# A nanobody against an importin N-terminal domain from Digenea

The nanobody covers a patch made of a helix at the start of the target's chain, the loop that follows it, and a more distant loop between two helices. This surface mixes small hydrophobic side chains with acids, amides and exposed backbone. The target is an importin N-terminal domain-containing protein from Digenea, and the sequence may represent just one domain.

Target: MDATAESVASAFAVVLGQEQGDRRLAEQRLTALEVLDSYPIVLANLTTDEQVAVGIRQLAAITLKQYVYNHWSETECPNFKPPQPSDEKPTTEL

Starting nanobody: QVQLVESGGGLVQVGGSLRLSCVVSGSTFSISTVGWYRQAPGKRREMVADINAEGSTNYAGSVKGRFTISRDNAKKTSYLQMNNVKPEDTGVYYCRLRGVNEYWGQGTQVTVSS

Backbone model:
């Protein structure tokens, strides 16, 4: 049983309107979960789990891309300027 | 935490109908795949039907056309409608919830009599 993964998925479900709940509280839970070392692993597992709702998998994938971008750019290159002009969120580039 | 409670099992005559229900307590029902499995004495547990969060269904060949799985996310409930039942449908029927984690109910007995 993976309590962290269940917490992330439940919060995502509320944010996406697929489950009842307080969106602000769900976002606060996600902020607290984002500091856990297991967080990117949880996102990767959710992204690939075909028995989980597609909206959850899509949000996990988007969130993981942003997580990698934020942590890679801060750790490897403090002056890194992410690619801009898109209305999509930045992608991780090497 | 998450609990699954099956109901609706019992004795049914060959060719008859029976409706099983699985009520789920927990916040992850709407994002999970729900399945029904059965186990006859001396046999391995086998898949009967499942339904994913988007409503897509799969059926074992032995029940296709006779059984219908459905779900009601507002009630956190899955149903298995069993029509034209046969002696080989006899067994314990289990509800399975598979989302992030996997959960099973305790099962409900279905006995098909002539």
């Amino acid at each position: 049983m993976d309590a962290t993964a269940e917490s992330v998925a439940s919060a995502f479900a509320v944010v996406l309107g697929q489950e009842q709940g307080d969106r602000r509280l769900a976002e606060q839970r996600l902020t607290a979960l984002e500091v856990l070392d297991s967080y990117p692993i949880v996102l990767a597992n959710l992204t690939t789990d075909e028995q989980v709702a597609v909206g959850i998998r899509q949000l996990a994938a988007i969130t993981l891309k942003q997580y990698v971008y934020n942590h890679w750019s801060e750790t490897e290159c403090p002056n890194f300027k992410p690619p801009q002009p898109s209305d999509e969120k930045p992608t991780t580039e090497l | 935490q998450v609990q699954l409670v099956e109901s609706g099992g019992g004795l049914v005559q060959v060719g008859g109908s029976l409706r099983l229900s699985c009520v789920v307590s927990g916040s992850t029902f709407s994002i999970s795949t729900v399945g029904w499995y059965r186990q006859a004495p001396g046999k391995r547990r086998e898949m009967v039907a499942d339904i994913n969060a988007e409503g897509s269904t799969n059926y074992a060949g032995s029940v296709k056309g006779r059984f219908t799985i459905s779900r009601d996310n507002a009630k956190k409930t899955s149903y298995l409608q069993m029509n034209n039942v046969k002696p080989e449908d006899t067994g314990v029927y289990y509800c399975r919830l598979r989302g992030v984690n996997e959960y099973w109910g305790q099962g409900t007995q279905v006995t098909v009599s002539s």

Every structure and verdict here reflects how a prediction model sees the interface, and none comes from an experiment. Numbering runs sequentially along each chain, without an antibody numbering scheme. Each mutant is made from the best design so far, the incumbent, and compared with it. All swaps are in the binder.

## R98G

What happens when Arg98 in CDR3 gives way to glycine?

Result: Predicted affinity increases, and this mutant becomes the incumbent. Arg98 forms a salt bridge with target Asp49 and lies against Gln51, which glycine only grazes. In exchange, binder Thr33 settles against Gln51 and binder Arg96 hydrogen-bonds to it. Removing the long side chain probably gives these neighbors better access.

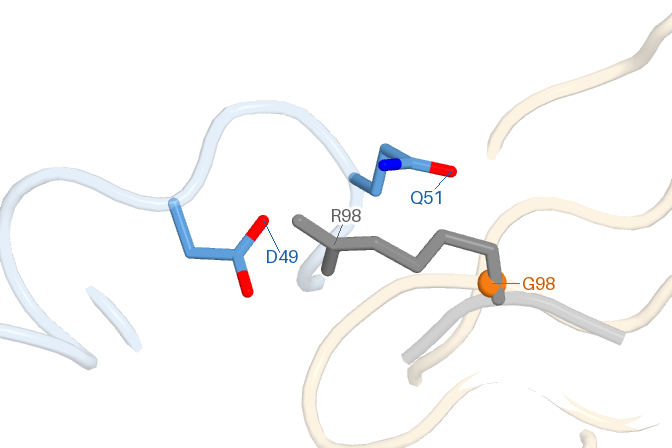
R98G near target Asp49 and Gln51, with the old side chain in gray, the new one in orange and target residues in blue. Each close-up shows one of several predicted models, with close polar atoms joined by dashes; the discussion ignores those that don't recur across predictions.

## T33S

How does serine compare with Thr33 in CDR1?

Result: The mutant is predicted to bind more weakly. Both residues touch target Gln51 and make the same hydrogen bonds to its backbone, so the contacts do not explain the loss. Threonine's branched shape may help steady the loop.

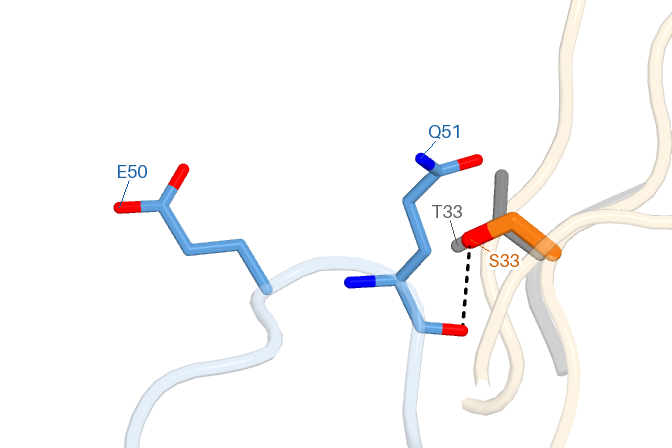
T33S beside target Glu50 and Gln51.

## N101V

What does valine do in place of Asn101 in CDR3?

Result: This swap is computed to be unfavorable. Asn101 touches target Met1 and hydrogen-bonds to Glu6 and the Asp2 backbone, whereas valine simply rests against Asp2. Binder Val100 gains contacts with target Leu46 and Asp49, but these apparently cannot repay the lost hydrogen bonds.

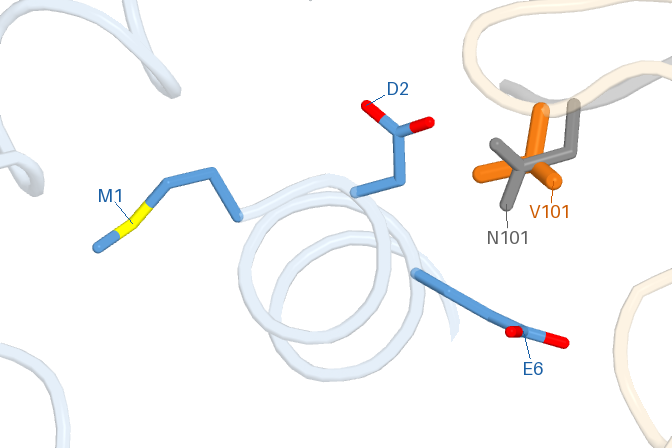
N101V with target Met1, Asp2 and Glu6.

## T28S and T33L

How do serine at 28 and leucine at 33 fare together in CDR1?

Result: Predicted affinity decreases sharply. Position 28 trades contact with target Glu6 for a hydrogen bond to Ser10, while binder Ser27 loses its own bond to Ser10. Leu33, lacking a hydroxyl, drops one hydrogen bond to the target's Gln51 backbone. Either swap could be responsible.

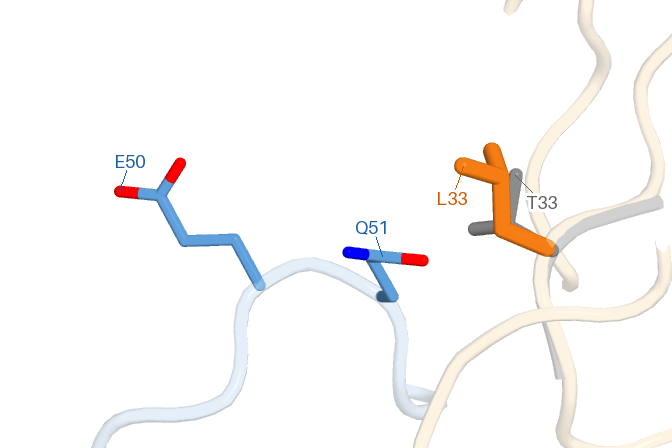
T33L next to target Glu50 and Gln51.

## E54D

What follows from shortening Glu54 in CDR2 to aspartate?

Result: The mutant is far inferior by the score. Glu54 lies against target Val54 and hydrogen-bonds to its backbone, but with aspartate the model cannot place the nanobody reliably. The charge is unchanged, so reach may be what matters.

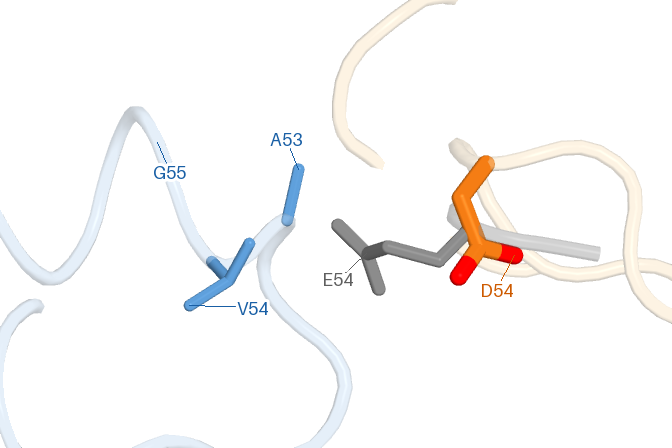
E54D near target Ala53, Val54 and Gly55.

## E54D and Y103E

What if aspartate at 54 comes with glutamate at 103 in CDR3?

Result: Binding is predicted to be much weaker, and the binding arrangement is uncertain. The swaps replace the residues that meet target Val54 and Met1. Since E54D alone causes a large loss, little can be learned about Y103E.

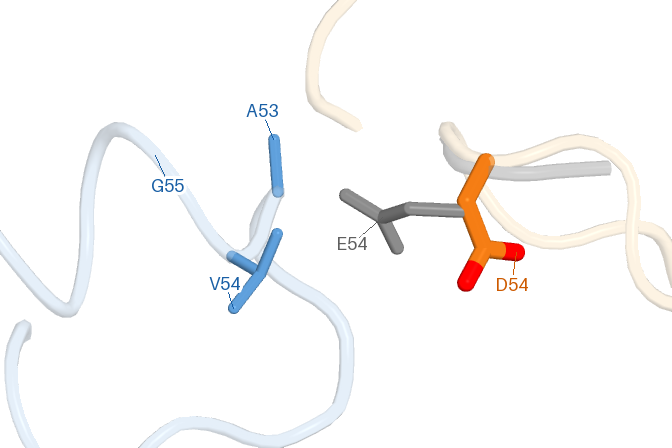
E54D, overlaid on the incumbent's pose, with target Ala53, Val54 and Gly55.

## S27A and T33A

How does CDR1 respond to alanine at both 27 and 33?

Result: The pair is inferior by the score. Ala27 gives up serine's hydrogen bond to target Ser10 and only brushes Ser10 and Glu19. Ala33 keeps its main-chain bond and contact with target Gln51 but loses the side-chain bond. Both missing hydroxyls may contribute.

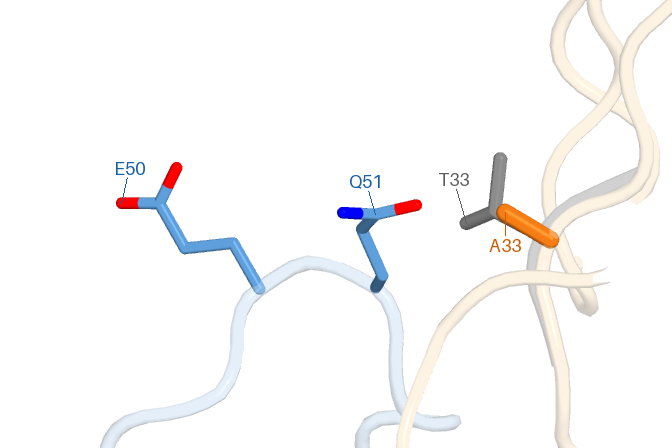
T33A beside target Glu50 and Gln51.

## G98T and N101D

What comes of threonine at 98 and aspartate at 101 in CDR3?

Result: The combination is computed to be strongly unfavorable. No dependable placement emerges. Aspartate would put a negative charge where Asn101 bonds to target Asp2 and Glu6, so repulsion is plausible, although threonine replacing glycine near Gln51 may also matter.

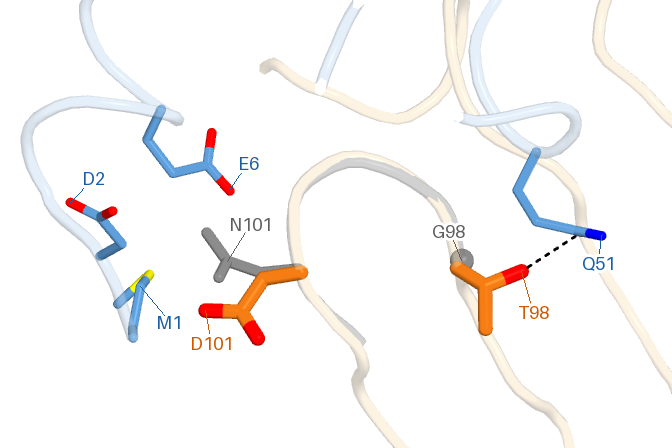
N101D and G98T with target Met1, Asp2, Glu6 and Gln51.

## R96L and Y103F

How do leucine at 96 and phenylalanine at 103 affect CDR3?

Result: Predicted affinity decreases greatly, and the model is unsure how the nanobody sits. Leucine cannot reproduce Arg96's hydrogen bond to target Gln51, while phenylalanine removes the hydroxyl from the ring beside target Met1. Their effects cannot be separated.

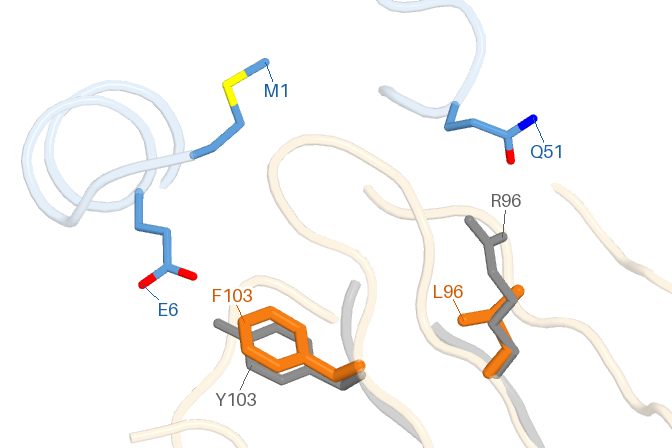
Y103F and R96L with target Met1, Glu6 and Gln51.

## F29M and Y103L

What happens with methionine at 29 in CDR1 and leucine at 103?

Result: This mutant is predicted to bind far more weakly. Phe29 skims target Glu19 and Tyr103 rests against Met1, but neither replacement keeps a consistent contact. Hydrogen bonds from binder Ser27, Ser30 and Asn101 also vanish, suggesting that one or both rings help position the loops.

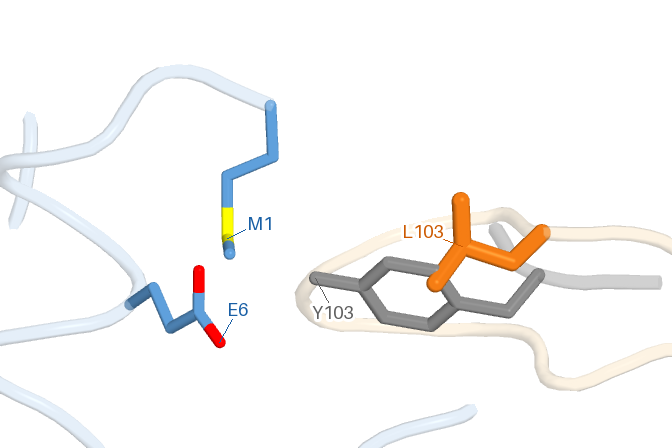
Y103L near target Met1 and Glu6.

## E54V

How does valine compare with Glu54?

Result: The swap is computed to be highly unfavorable. Valine's side chain cannot hydrogen-bond to the target's Val54 backbone, and no trustworthy pose is found. Taken with E54D, this suggests the site needs both length and a polar tip.

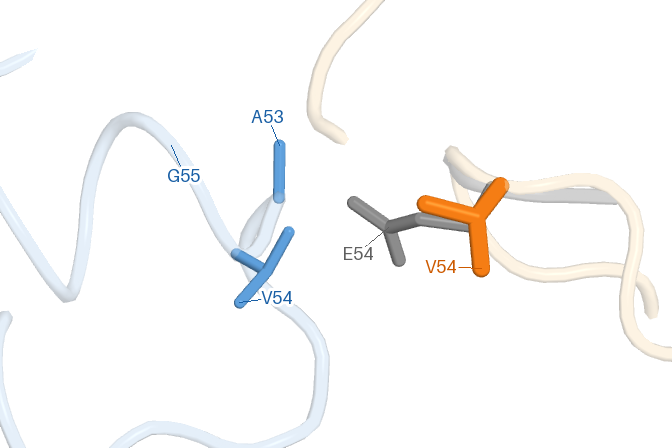
E54V, overlaid on the incumbent's pose, with target Ala53, Val54 and Gly55.

## G99S and N101Y

What do serine at 99 and tyrosine at 101 do to CDR3?

Result: The mutant is much inferior by the score, and its placement is unresolved. Gly99 lightly touches target Asp49, Gln51 and Val52, while Asn101 bonds to Asp2 and Glu6. Both swaps add bulk, and either might crowd the loop.

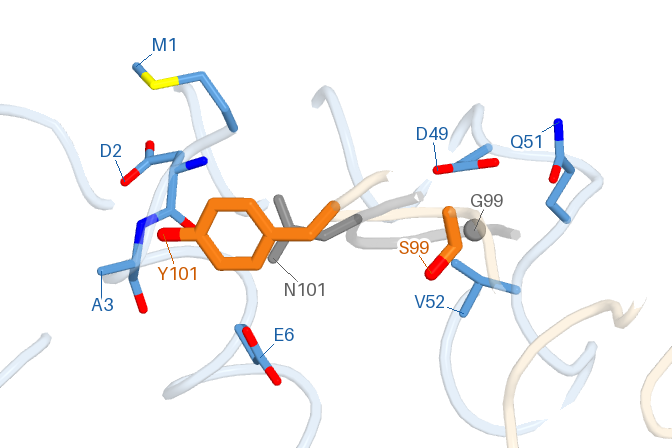
N101Y and G99S with target Met1, Asp2, Glu6, Asp49, Gln51 and Val52.

## I31F

What changes when Ile31 in CDR1 becomes phenylalanine?

Result: Predicted affinity is about the same, so the incumbent stays. The ring keeps isoleucine's contacts with target Ala9, Ala13 and Ile56 and its main-chain bond to Ala53. It trades packing against Gln18 and Ala53 for Ser10, and binder Val100 gains a backbone bond to target Asp49. This greasy patch seems to accept either shape.

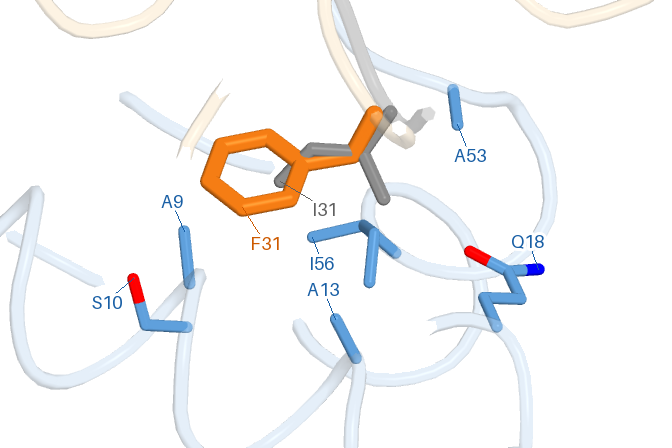
I31F among target Ala9, Ser10, Ala13, Gln18, Ala53 and Ile56.

## T28L and N101S

How do leucine at 28 and serine at 101 fare together?

Result: The mutant is predicted to bind more tightly and becomes the incumbent, retaining R98G. Leu28 lies against target Glu6, as threonine does. Ser101 gives up Met1 and Asp2 but keeps the hydrogen bond to Glu6 and now nestles against it too. A snugger fit around Glu6 may explain the gain, though neither swap can be credited alone.

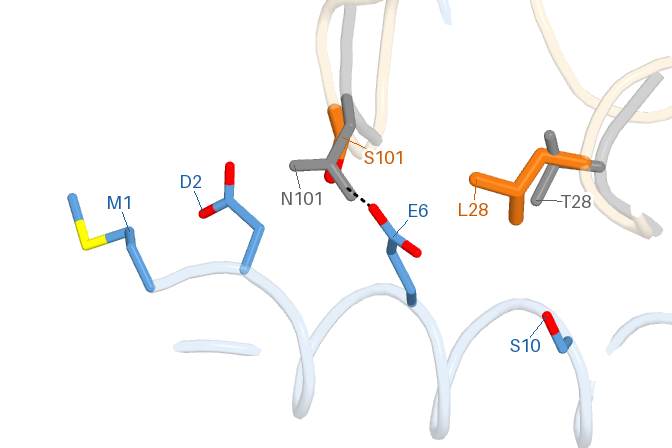
N101S and T28L with target Met1, Asp2, Glu6 and Ser10.

## S101K

What does lysine do in place of Ser101?

Result: Predicted affinity decreases. Despite its complementary charge, lysine only grazes target Asp2 and Glu6. Serine's hydrogen bond to Glu6 is lost, along with binder Val100's contact with target Ala9. A short polar side chain seems to fit better.

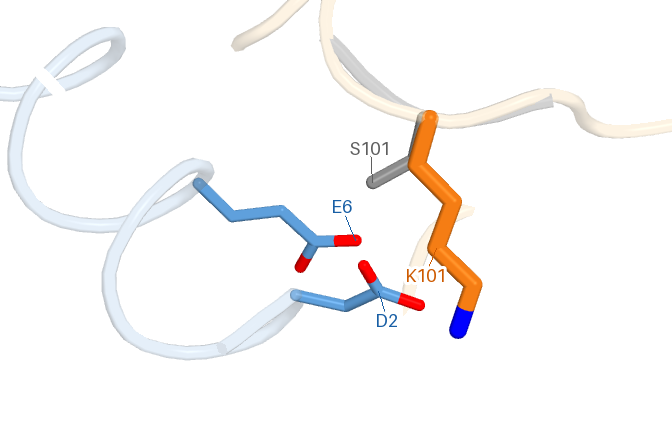
S101K near target Asp2 and Glu6.

## G98L

What if Gly98 grows into leucine?

Result: The two designs are about level by the score, and glycine stays. Leucine makes fuller contact with target Gln51, and binder Thr33 gains a hydrogen bond to that residue, but binder Arg96 loses one. These changes may cancel out.

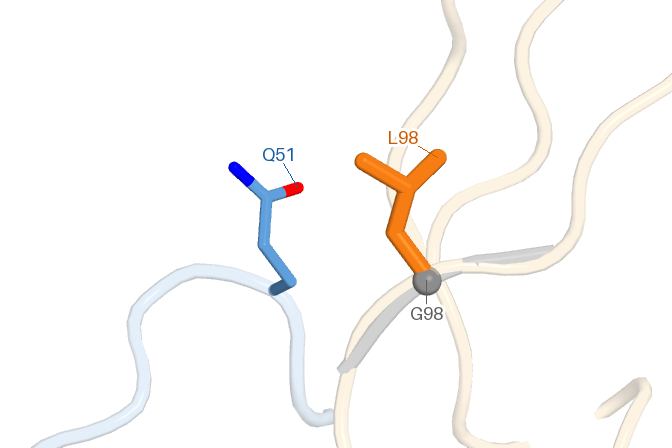
G98L beside target Gln51.

## G99K

How does lysine compare with Gly99?

Result: Much weaker binding is predicted. Glycine's light contacts with target Asp49, Gln51 and Val52 give way to lysine lying against Gln51, with no salt bridge, and binder Val100 loses target Ala9. The loop may depend on glycine's small size or backbone freedom.

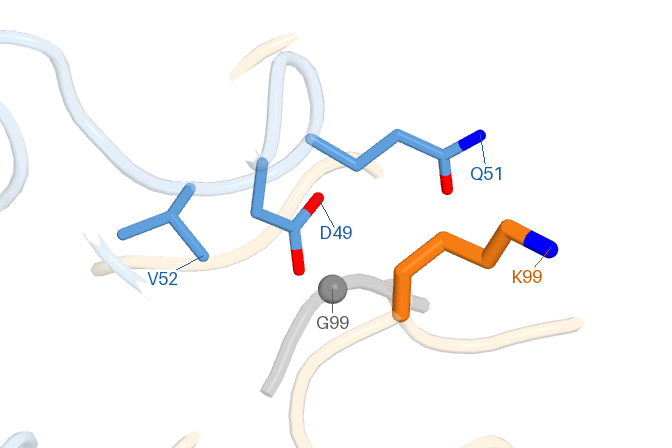
G99K with target Asp49, Gln51 and Val52.

## L28N and S101A

What follows from asparagine at 28 and alanine at 101?

Result: Predicted affinity decreases steeply. Asn28 replaces leucine's packing against target Glu6 with hydrogen bonds to Glu6 and Ser10. Ala101 loses serine's bond to Glu6, and binder Val100 loses target Ala9. The new hydrogen bonds do not secure a gain, but which swap costs more is unclear.

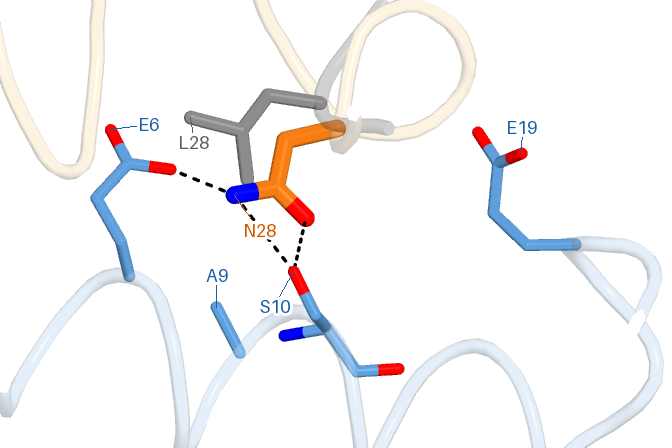
L28N with target Glu6, Ala9, Ser10 and Glu19.

## L28F

What happens when Leu28 becomes phenylalanine?

Result: Predicted binding is essentially unchanged, and leucine stays. Phe28 covers target Glu6 and Ser10 and makes a backbone hydrogen bond to Glu19, while binder Ile31 gains target Gln18. Apparently offsetting this, binder Ser27, Ser30 and Ile31 lose contacts with target Ser10, Glu19 and Ala9, respectively.

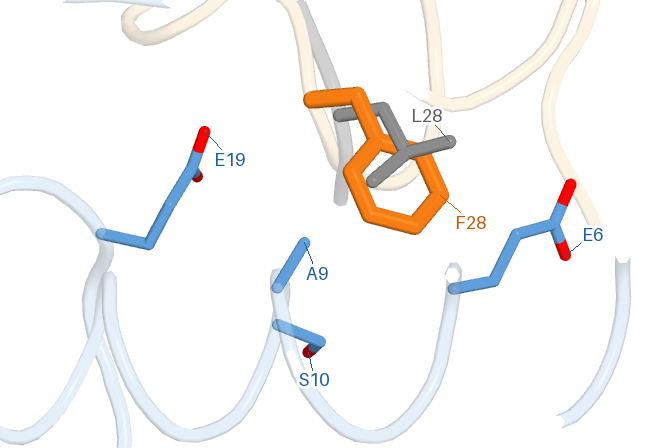
L28F with target Glu6, Ala9, Ser10 and Glu19.

## T28L, R98G and N101S together

The best design carries these three swaps. It is far superior to the starting nanobody by the score, and its predicted interface is moderately confident.

Final nanobody: QVQLVESGGGLVQVGGSLRLSCVVSGSLFSISTVGWYRQAPGKRREMVADINAEGSTNYAGSVKGRFTISRDNAKKTSYLQMNNVKPEDTGVYYCRLGGVSEYWGQGTQVTVSS

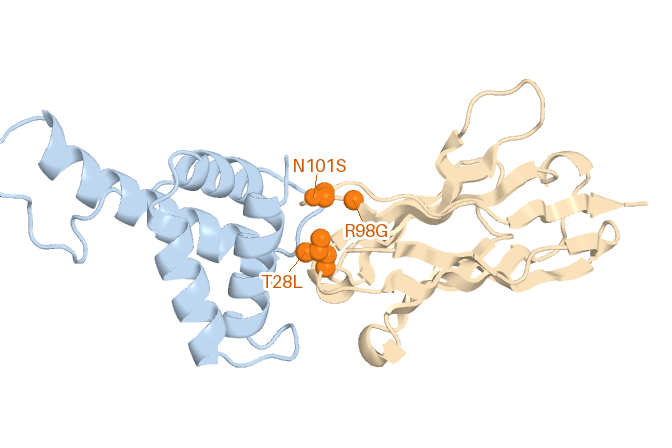
The final complex, with the target in pale blue, the binder in pale orange and side chains that differ from the start as orange spheres.

## What does this target want from a binder?

Around target Glu6, the predictions favor a small hydrogen-bonding residue at binder position 101, leucine or phenylalanine at 28, and Tyr103, which also bonds to Glu6 in the final design. Binder Ile31 and Val100 cover the hydrophobic surface around target Ala9, with phenylalanine tolerated at 31. Binder Ser27 and Ser30 add hydrogen bonds to target Ser10, Gln18 and Glu19.

On the distant target loop, they favor binder Thr33 and Arg96 against Gln51, and the long, polar binder Glu54 against the Val54 backbone. Glycine or leucine suits binder position 98, and glycine suits 99.

The predictions argue against shortening Glu54, replacing Thr33 with serine, or putting valine or lysine at 101. They also discourage adding positive charge merely because target acids are near: lysine at 99 or 101 finds no salt bridge, and Arg98 makes one yet is inferior to glycine by the score.